Side-chain replacements in a minibinder against an immunity protein 45 domain-containing protein

The target is a bacterial immunity protein 45 domain-containing protein, or possibly one domain of it.

Target sequence: MTWVKIKDYRRATLNAGTVFRFPAQVPFESIVDWMLMEDSISDSGFSLFCVSGYHSGQVELRLPAEAKTETNRSIMTRWVCENWQQWIYTHAKVSDVWIREGYSAPEVLPDKNALEN

Starting minibinder sequence: MTLEQRVQRARDLGESSADRVTDEEMAYAIDLYVRALDGDEAAAREVIRYVDSMDPDDRQAMWHLVILGSAD

The two are predicted to dock like this:
């Protein structure tokens, strides 16, 4: 469970659950996390969903058909890299975008005593 | 880039999202967002109020359209 720059990501496809972390501008927080999620309404079958901050719980955009792979239910990594600034979020350089393949819950529930100590 | 050019860019790139709102609505929101990016706090508050008051599908479309229209 490791963050990697999207430009260094070696897989050609991105699956549902992938999280993009990037710097944002007003009115958003300085860093936002958007998750790739399945979305039957969108032409690609996918959307970006905010999982951080004030837009948490909101769909931010629906990816176009051009972004999806032809043979799998997935998104082309190359399309995201090539279209990040012009289509996804112009106010973050693609070189500042980090991804990880998903979010994993820890193996144990929070420990109330550890949080207080 | 003129406001009219920004609205046209948002309409061209926004595809079905652009069908949910009028050019007048896009112009209003994009103009406010560009001013907010330039440091205008009142514009920032107003664009948030305006867009976040829309029904969810229109709100989603407009936030994406203002991002598309604000590009240089």
């Amino acid at each position: 469970m490791t963050w990697v720059k999207i430009k260094d990501y070696r897989r050609a496809t991105l699956n549902a659950g992938t999280v993009f972390r990037f710097p944002a501008q007003v009115p958003f927080e300085s860093i936002v996390d958007w998750m790739l999620m399945e979305d039957s309404i969108s032409d690609s079958g996918f959307s970006l969903f905010c999982v951080s901050g004030y837009h948490s719980g909101q769909v931010e955009l629906r990816l176009p058909a051009e972004a999806k792979t032809e043979t799998n239910r997935s998104i082309m990594t190359r399309w995201v890299c090539e279209n990040w600034q012009q289509w996804i979020y112009t106010h973050a350089k693609v070189s500042d975008v980090w991804i990880r393949e998903g979010y994993s819950a820890p193996e144990v529930l929070p420990d109330k005593n550890a949080l207080e100590n | 880039m003129t406001l009219e050019q920004r609205v046209q860019r948002a309409r061209d790139l926004g595809e079905s999202s652009a069908d949910r709102v009028t050019d007048e609505e896009m112009a209003y929101a994009i103009d406010l967002y560009v001013r907010a990016l330039d440091g205008d706090e009142a514009a920032a508050r107003e664009v948030i109020r305006y867009v976040d008051s829309m029904d969810p599908d229109d709100r989603q479309a407009m936030w994406h359209l203002v991002i598309l229209g604000s590009a240089d």

Every structure and every effect on binding described here comes from computational prediction, not from measurement.

The first design changes the binder's glutamate 15 to lysine and glutamine 60 to methionine, and predicted affinity increases. In a binder loop, Glu15 sits near the target's Glu66, a like-charge pairing that lysine removes while hardly contacting Glu66 itself. On helix 5, Met60 gives up glutamine's hydrogen bond to target Arg62 but lies along the whole stretch from Val59 to Arg62. Less repulsion, broader packing or both could account for the gain, and both replacements enter the working design.

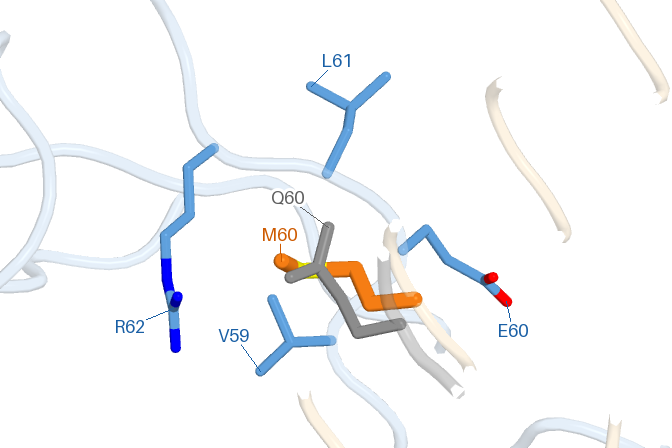
Glutamine 60 to methionine, with the old side chain in gray, the new one in orange, and target Val59, Glu60, Leu61 and Arg62 in blue. The close-ups each come from a single predicted structure, whose polar contacts are dashed; the text goes by what most predictions agree on, which may be fewer bonds.

Changing glutamate 25 to glutamine, isoleucine 48 to valine and serine 53 to glycine is computed to be favorable. On helix 4, Val48 rests against target Pro27 just as isoleucine does, while positions 25 and 53 have no lasting contact before or after. The binder's Asp52 gains a hydrogen bond to target His55, so the benefit may be indirect. All three replacements are carried forward.

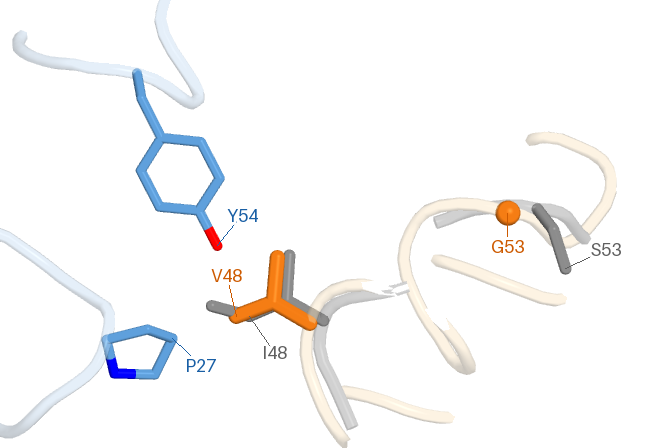
Isoleucine 48 to valine and serine 53 to glycine, with target Pro27 and Tyr54.

Next come aspartate 57 to glutamine, histidine 64 to aspartate and isoleucine 67 to valine, all on helix 5. Computed binding goes down sharply, and no reliable bound arrangement emerges. In the working design, Asp57 forms a salt bridge with target Arg62, His64 hydrogen-bonds to the backbone of target Trp87, and Ile67 leans on target Tyr89. Losing a charge pair while putting a carboxylate near an aromatic surface is plausibly costly. The set is dropped.

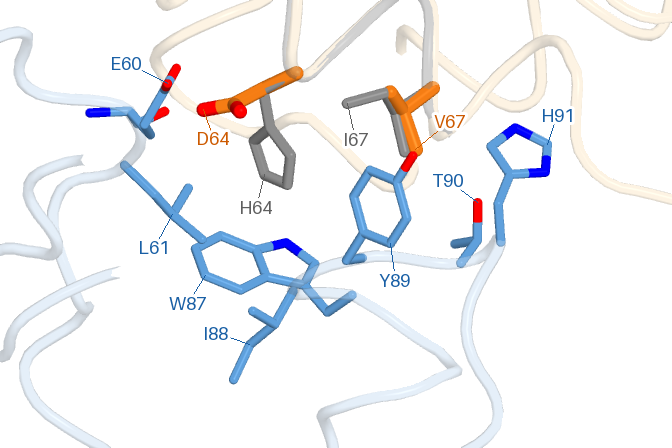
Isoleucine 67 to valine and histidine 64 to aspartate, overlaid on the earlier pose near target Leu61, Trp87 and Tyr89.

With leucine 13 to phenylalanine and alanine 71 to tryptophan, predicted affinity decreases greatly. Position 13 keeps its backbone hydrogen bond to target Trp87, and Trp71, in the binder's terminal loop, reaches target Gln86 as well as Thr90, which alanine already touches. These contacts do not explain the loss, and neither replacement is kept.

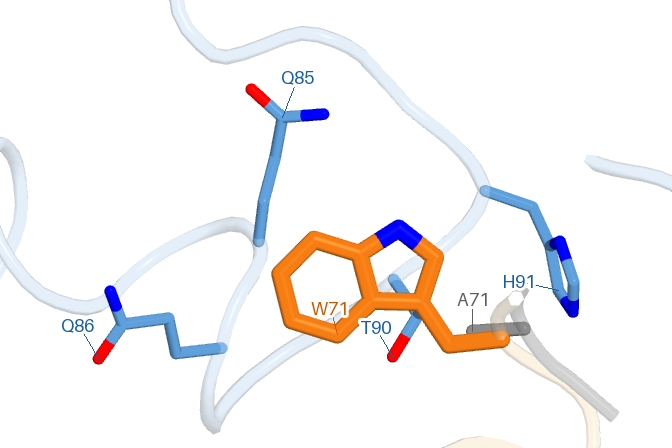
Alanine 71 to tryptophan, with target Gln85, Gln86, Thr90 and His91.

A design combining valine 48 to leucine, methionine 60 to phenylalanine and isoleucine 67 to alanine is predicted to be strongly deleterious and is discarded. The binder can no longer be placed with confidence. A rigid ring may follow the target's Val59 to Arg62 stretch less well than flexible methionine, and alanine probably cannot reach target Tyr89, but the effects cannot be separated.

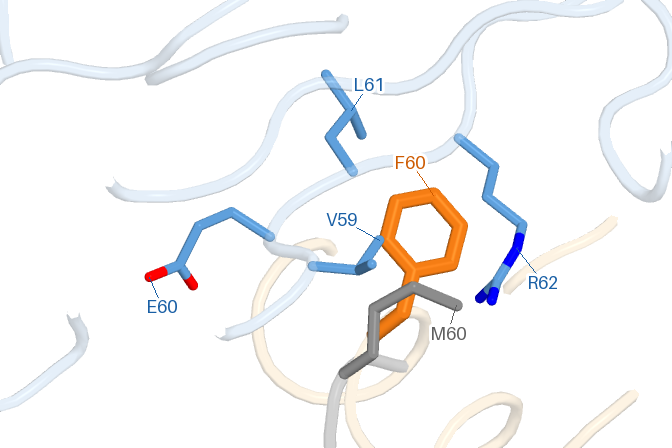
Methionine 60 to phenylalanine, beside target Val59 through Arg62.

Tyrosine 33 to methionine, alone on helix 3, is expected to reduce affinity. Tyrosine hydrogen-bonds to the backbone of target Val26 and lies against Val26 and Pro27, whereas methionine retains only the packing on Val26. This suggests that the site uses both the hydroxyl and the ring, so Tyr33 stays.

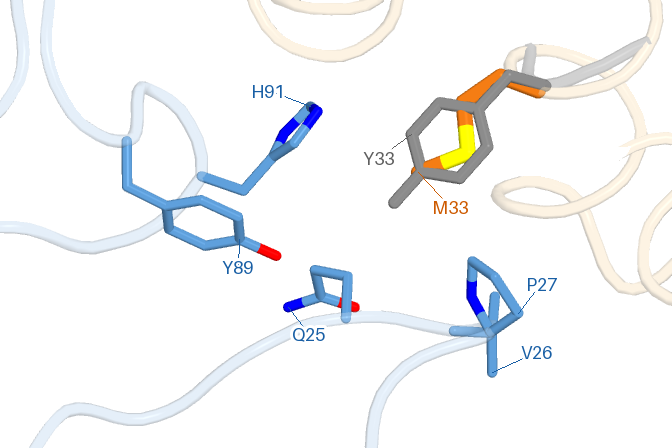
Tyrosine 33 to methionine, with target Gln25, Val26 and Pro27.

When arginine 59 to tyrosine, isoleucine 67 to serine and alanine 71 to serine are made together, computed binding goes down steeply. There is no trustworthy pose from which to read new contacts. The original residues supply a hydrogen bond to target Gln58 and packing against target Tyr89 and Thr90, respectively, and small polar serines are probably poor substitutes for that nonpolar contact. The working design is unchanged.

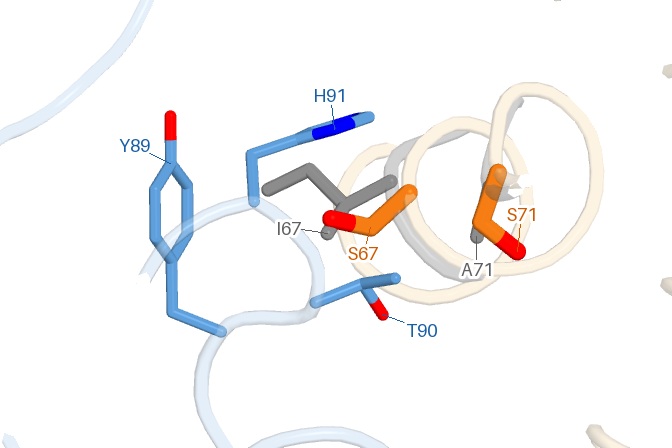
Isoleucine 67 to serine and alanine 71 to serine, near target Tyr89, Thr90 and His91.

Methionine 60 to glutamate, histidine 64 to tryptophan and alanine 71 to serine are together computed to be highly unfavorable. With the binding mode uncertain, any reason is tentative: glutamate would bring negative charge toward the target's Glu60, and tryptophan may be too large for the space beside target Trp87. None is retained.

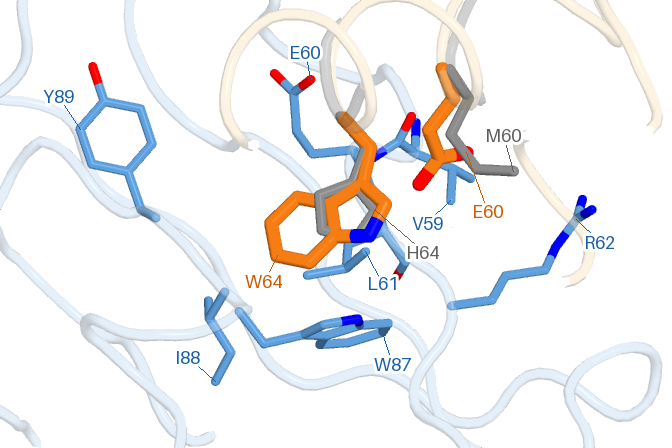
Histidine 64 to tryptophan and methionine 60 to glutamate, superimposed on the earlier pose with target Glu60, Arg62 and Trp87.

Serine 17 to asparagine, on helix 2, is predicted to be beneficial. Neither side chain makes persistent contact with the target, so the interface offers no explanation. Asn17 joins the working design.

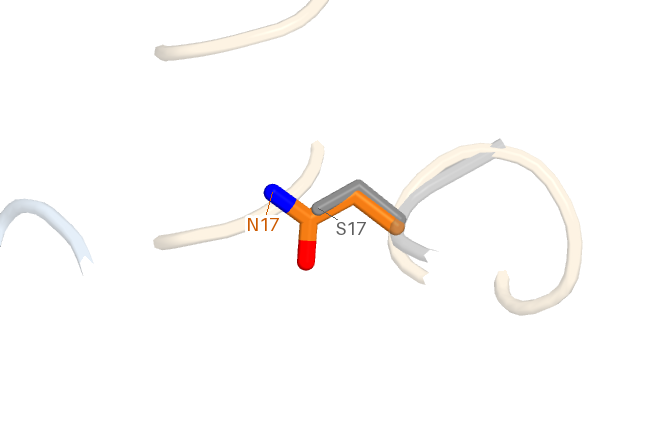
Serine 17 to asparagine, with no target residue near enough to be drawn.

Pairing lysine 15 to methionine with aspartate 52 to proline is expected to reduce affinity severely, and the complex has no dependable geometry. In the working design, Lys15 lies against target Trp87, and Asp52 hydrogen-bonds to target Tyr54 and His55. Proline's side chain cannot make those bonds and may also distort helix 4. The pair is set aside.

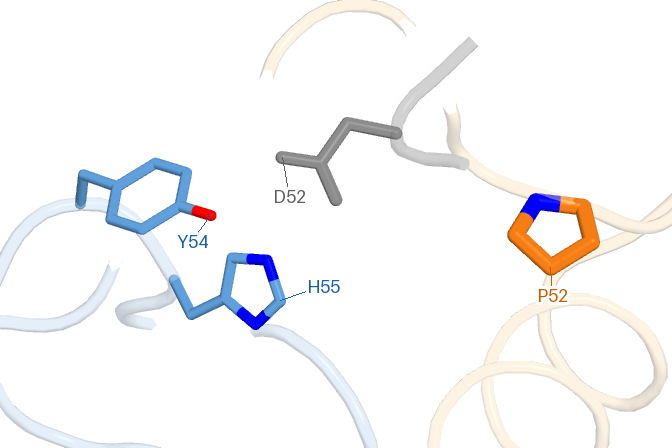
Aspartate 52 to proline, placed on the earlier pose beside target Tyr54 and His55.

For tyrosine 33 to valine, arginine 59 to threonine and histidine 64 to isoleucine, the predicted decrease in affinity is large. No convincing bound structure is found. The old side chains hydrogen-bond to target Val26, Gln58 and Trp87, respectively, so the design probably weakens separate anchors at once. Branching next to the backbone also tends to suit helices poorly. The old residues remain.

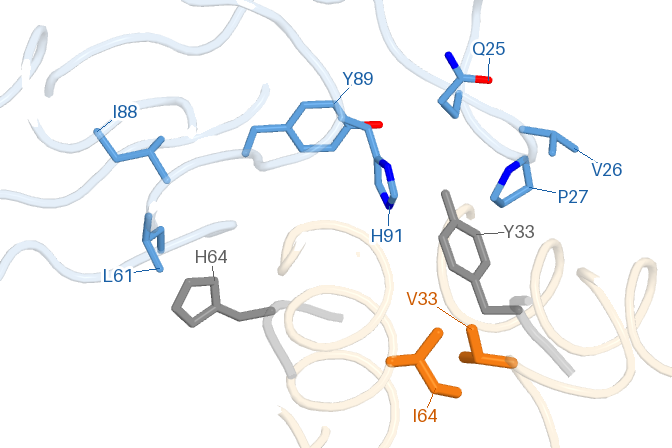
Tyrosine 33 to valine and histidine 64 to isoleucine, overlaid on the earlier pose with target Val26, Pro27, Leu61 and Tyr89.

Another design takes lysine 15 to arginine, aspartate 52 to glutamate and leucine 68 to valine, and computed binding goes down. Arg15 gains a salt bridge with target Glu66 and packing on Pro64. However, the longer Glu52 bonds to target His55 without Tyr54, and Val68 contacts target Thr90 in place of Trp87. The binder's Tyr33, Met60 and Trp63 also lose some packing. Those losses apparently outweigh the new charge pair, and nothing is adopted.

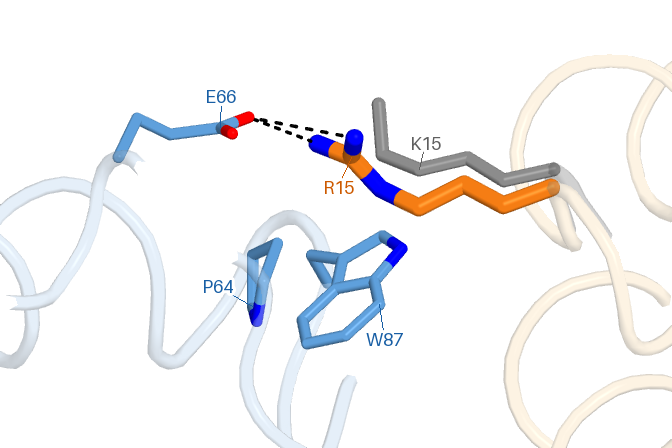
Lysine 15 to arginine, with target Pro64, Glu66 and Trp87.

On its own, aspartate 52 to arginine is predicted to be strongly deleterious. Arginine only grazes target Tyr54, and the hydrogen bonds to Tyr54 and His55 disappear. The binder's Arg59 also lets go of target Gln58. A long, positive hydrogen-bond donor seems ill suited to a site served by a short acceptor, and it is rejected.

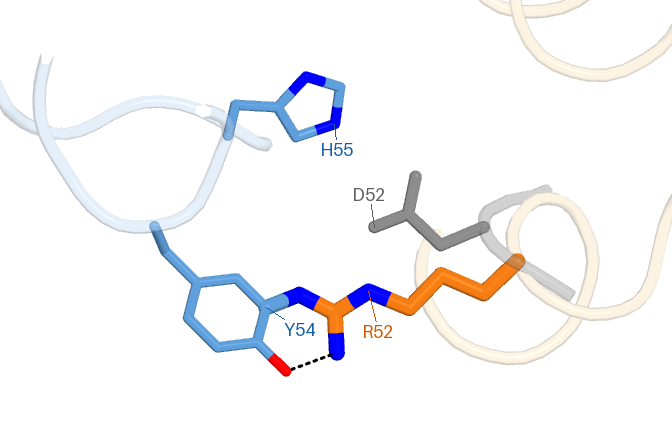
Aspartate 52 to arginine, next to target Tyr54 and His55.

Aspartate 52 to glutamine is computed to be unfavorable, though less so than arginine. Gln52 rests on target Tyr54 and redirects its hydrogen bonding to target Gln58. Meanwhile, the binder's Tyr33 leaves target Val26 for Phe28 and His91. The new contacts do not appear to repay the original hydrogen bonds, so Asp52 is kept.

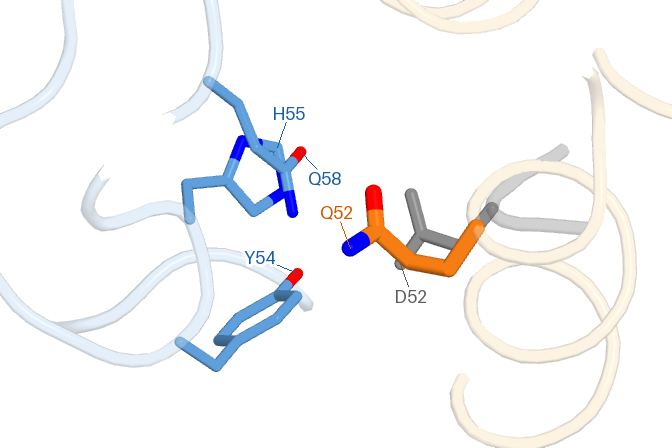
Aspartate 52 to glutamine, with target Tyr54, His55 and Gln58.

Valine 48 to lysine, histidine 64 to tyrosine and leucine 68 to methionine are jointly expected to reduce affinity. Locally, little looks amiss: Lys48 adds target Val26 to its contacts, Tyr64 reproduces histidine's interactions, and Met68 spreads from target Trp87 to Gln86, Tyr89 and Thr90. The cost may lie elsewhere, as the binder's Leu13 loses its backbone hydrogen bond to Trp87, and its Tyr33 and Trp63 come away from target Pro27 and Phe28. The working design stands.

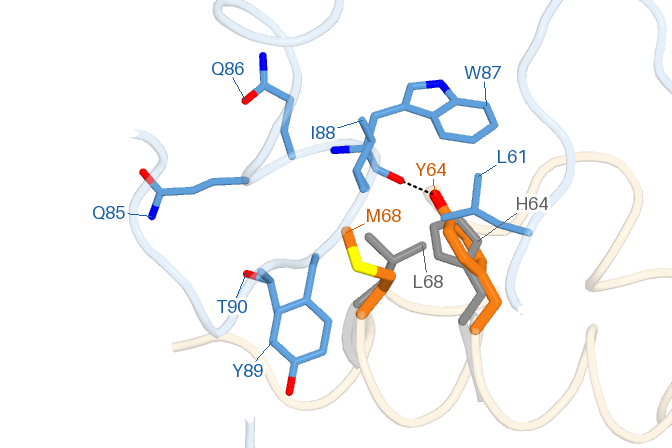
Leucine 68 to methionine and histidine 64 to tyrosine, with target Leu61 and Gln85 through Thr90.

Combining methionine 60 to arginine with histidine 64 to tyrosine sends computed binding far down. Arg60 loses methionine's contact with target Leu61 and puts positive charge beside target Arg62, a likely source of repulsion. Tyr64 again preserves its local interactions, but the same contacts of binder Leu13, Tyr33 and Trp63 vanish, so the larger ring may share the blame. Neither replacement goes forward.

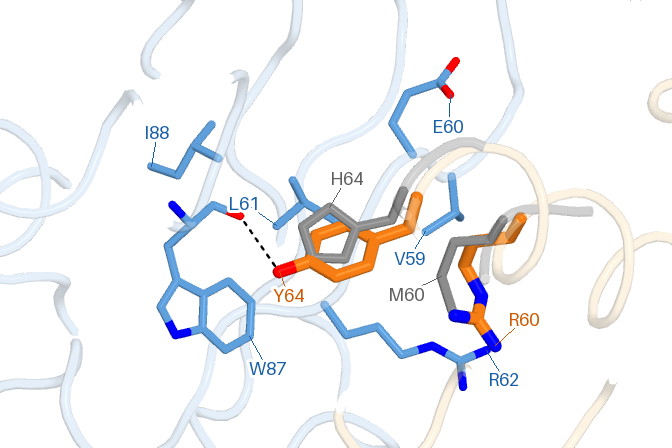
Methionine 60 to arginine and histidine 64 to tyrosine, with target Val59 through Arg62, Trp87 and Ile88.

Lysine 15 to valine is predicted to be neutral. Valine only brushes target Trp87, and some contacts lapse elsewhere, including the bond from Asp52 to target Tyr54, while the binder's Ser16 gains packing on target Arg62. Positive charge therefore seems unnecessary at position 15. With no gain, Lys15 stays.

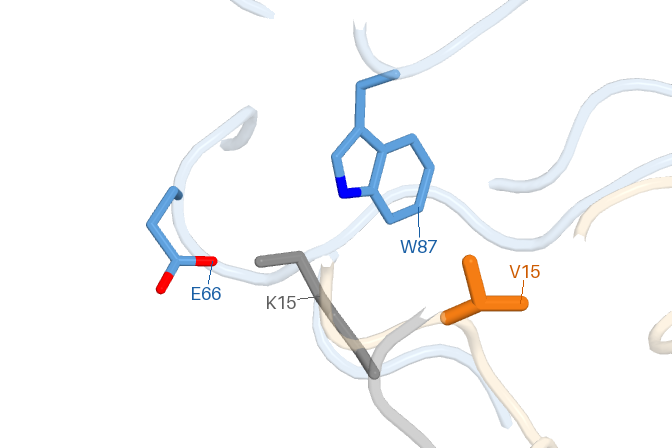
Lysine 15 to valine, near target Glu66 and Trp87.

The best design overall carries glutamate 15 to lysine, serine 17 to asparagine, glutamate 25 to glutamine, isoleucine 48 to valine, serine 53 to glycine and glutamine 60 to methionine. Its predicted binding is far better than that of the starting binder, and its interface is modelled with confidence.

Final sequence: MTLEQRVQRARDLGKSNADRVTDEQMAYAIDLYVRALDGDEAAAREVVRYVDGMDPDDRMAMWHLVILGSAD

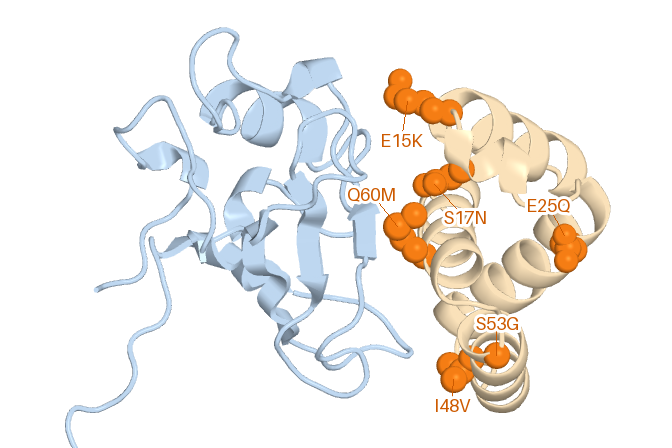
The whole final complex, with the target in pale blue, the binder in pale orange and side chains that differ from the start as orange spheres.

For this target, the predictions favor an interface carried mainly by binder helix 5. Flexible, nonpolar Met60 covers target Val59 to Arg62, aromatic Trp63 meets target Pro27, Phe28 and His55, and compact His64 bonds to the backbone of target Trp87. Aliphatic Ile67, Leu68 and Ala71 pack against target Tyr89, Trp87 and Thr90, while charged Asp57 and Arg59 engage target Arg62 and Gln58. Trp63 is never varied and the others change only in combination, so their individual requirements remain inferences.

Single replacements give firmer support for tyrosine at binder position 33, a short carboxylate at 52 and, for unclear reasons, asparagine at 17. Position 15 accepts lysine or valine. The predictions argue against placing like charges beside target Arg62 or Glu66, lengthening the side chain at 52, or using combinations that shrink Ile67 or enlarge His64 or Ala71. They generally favor preserving the existing hydrogen bonds and packing over adding contacts at their expense.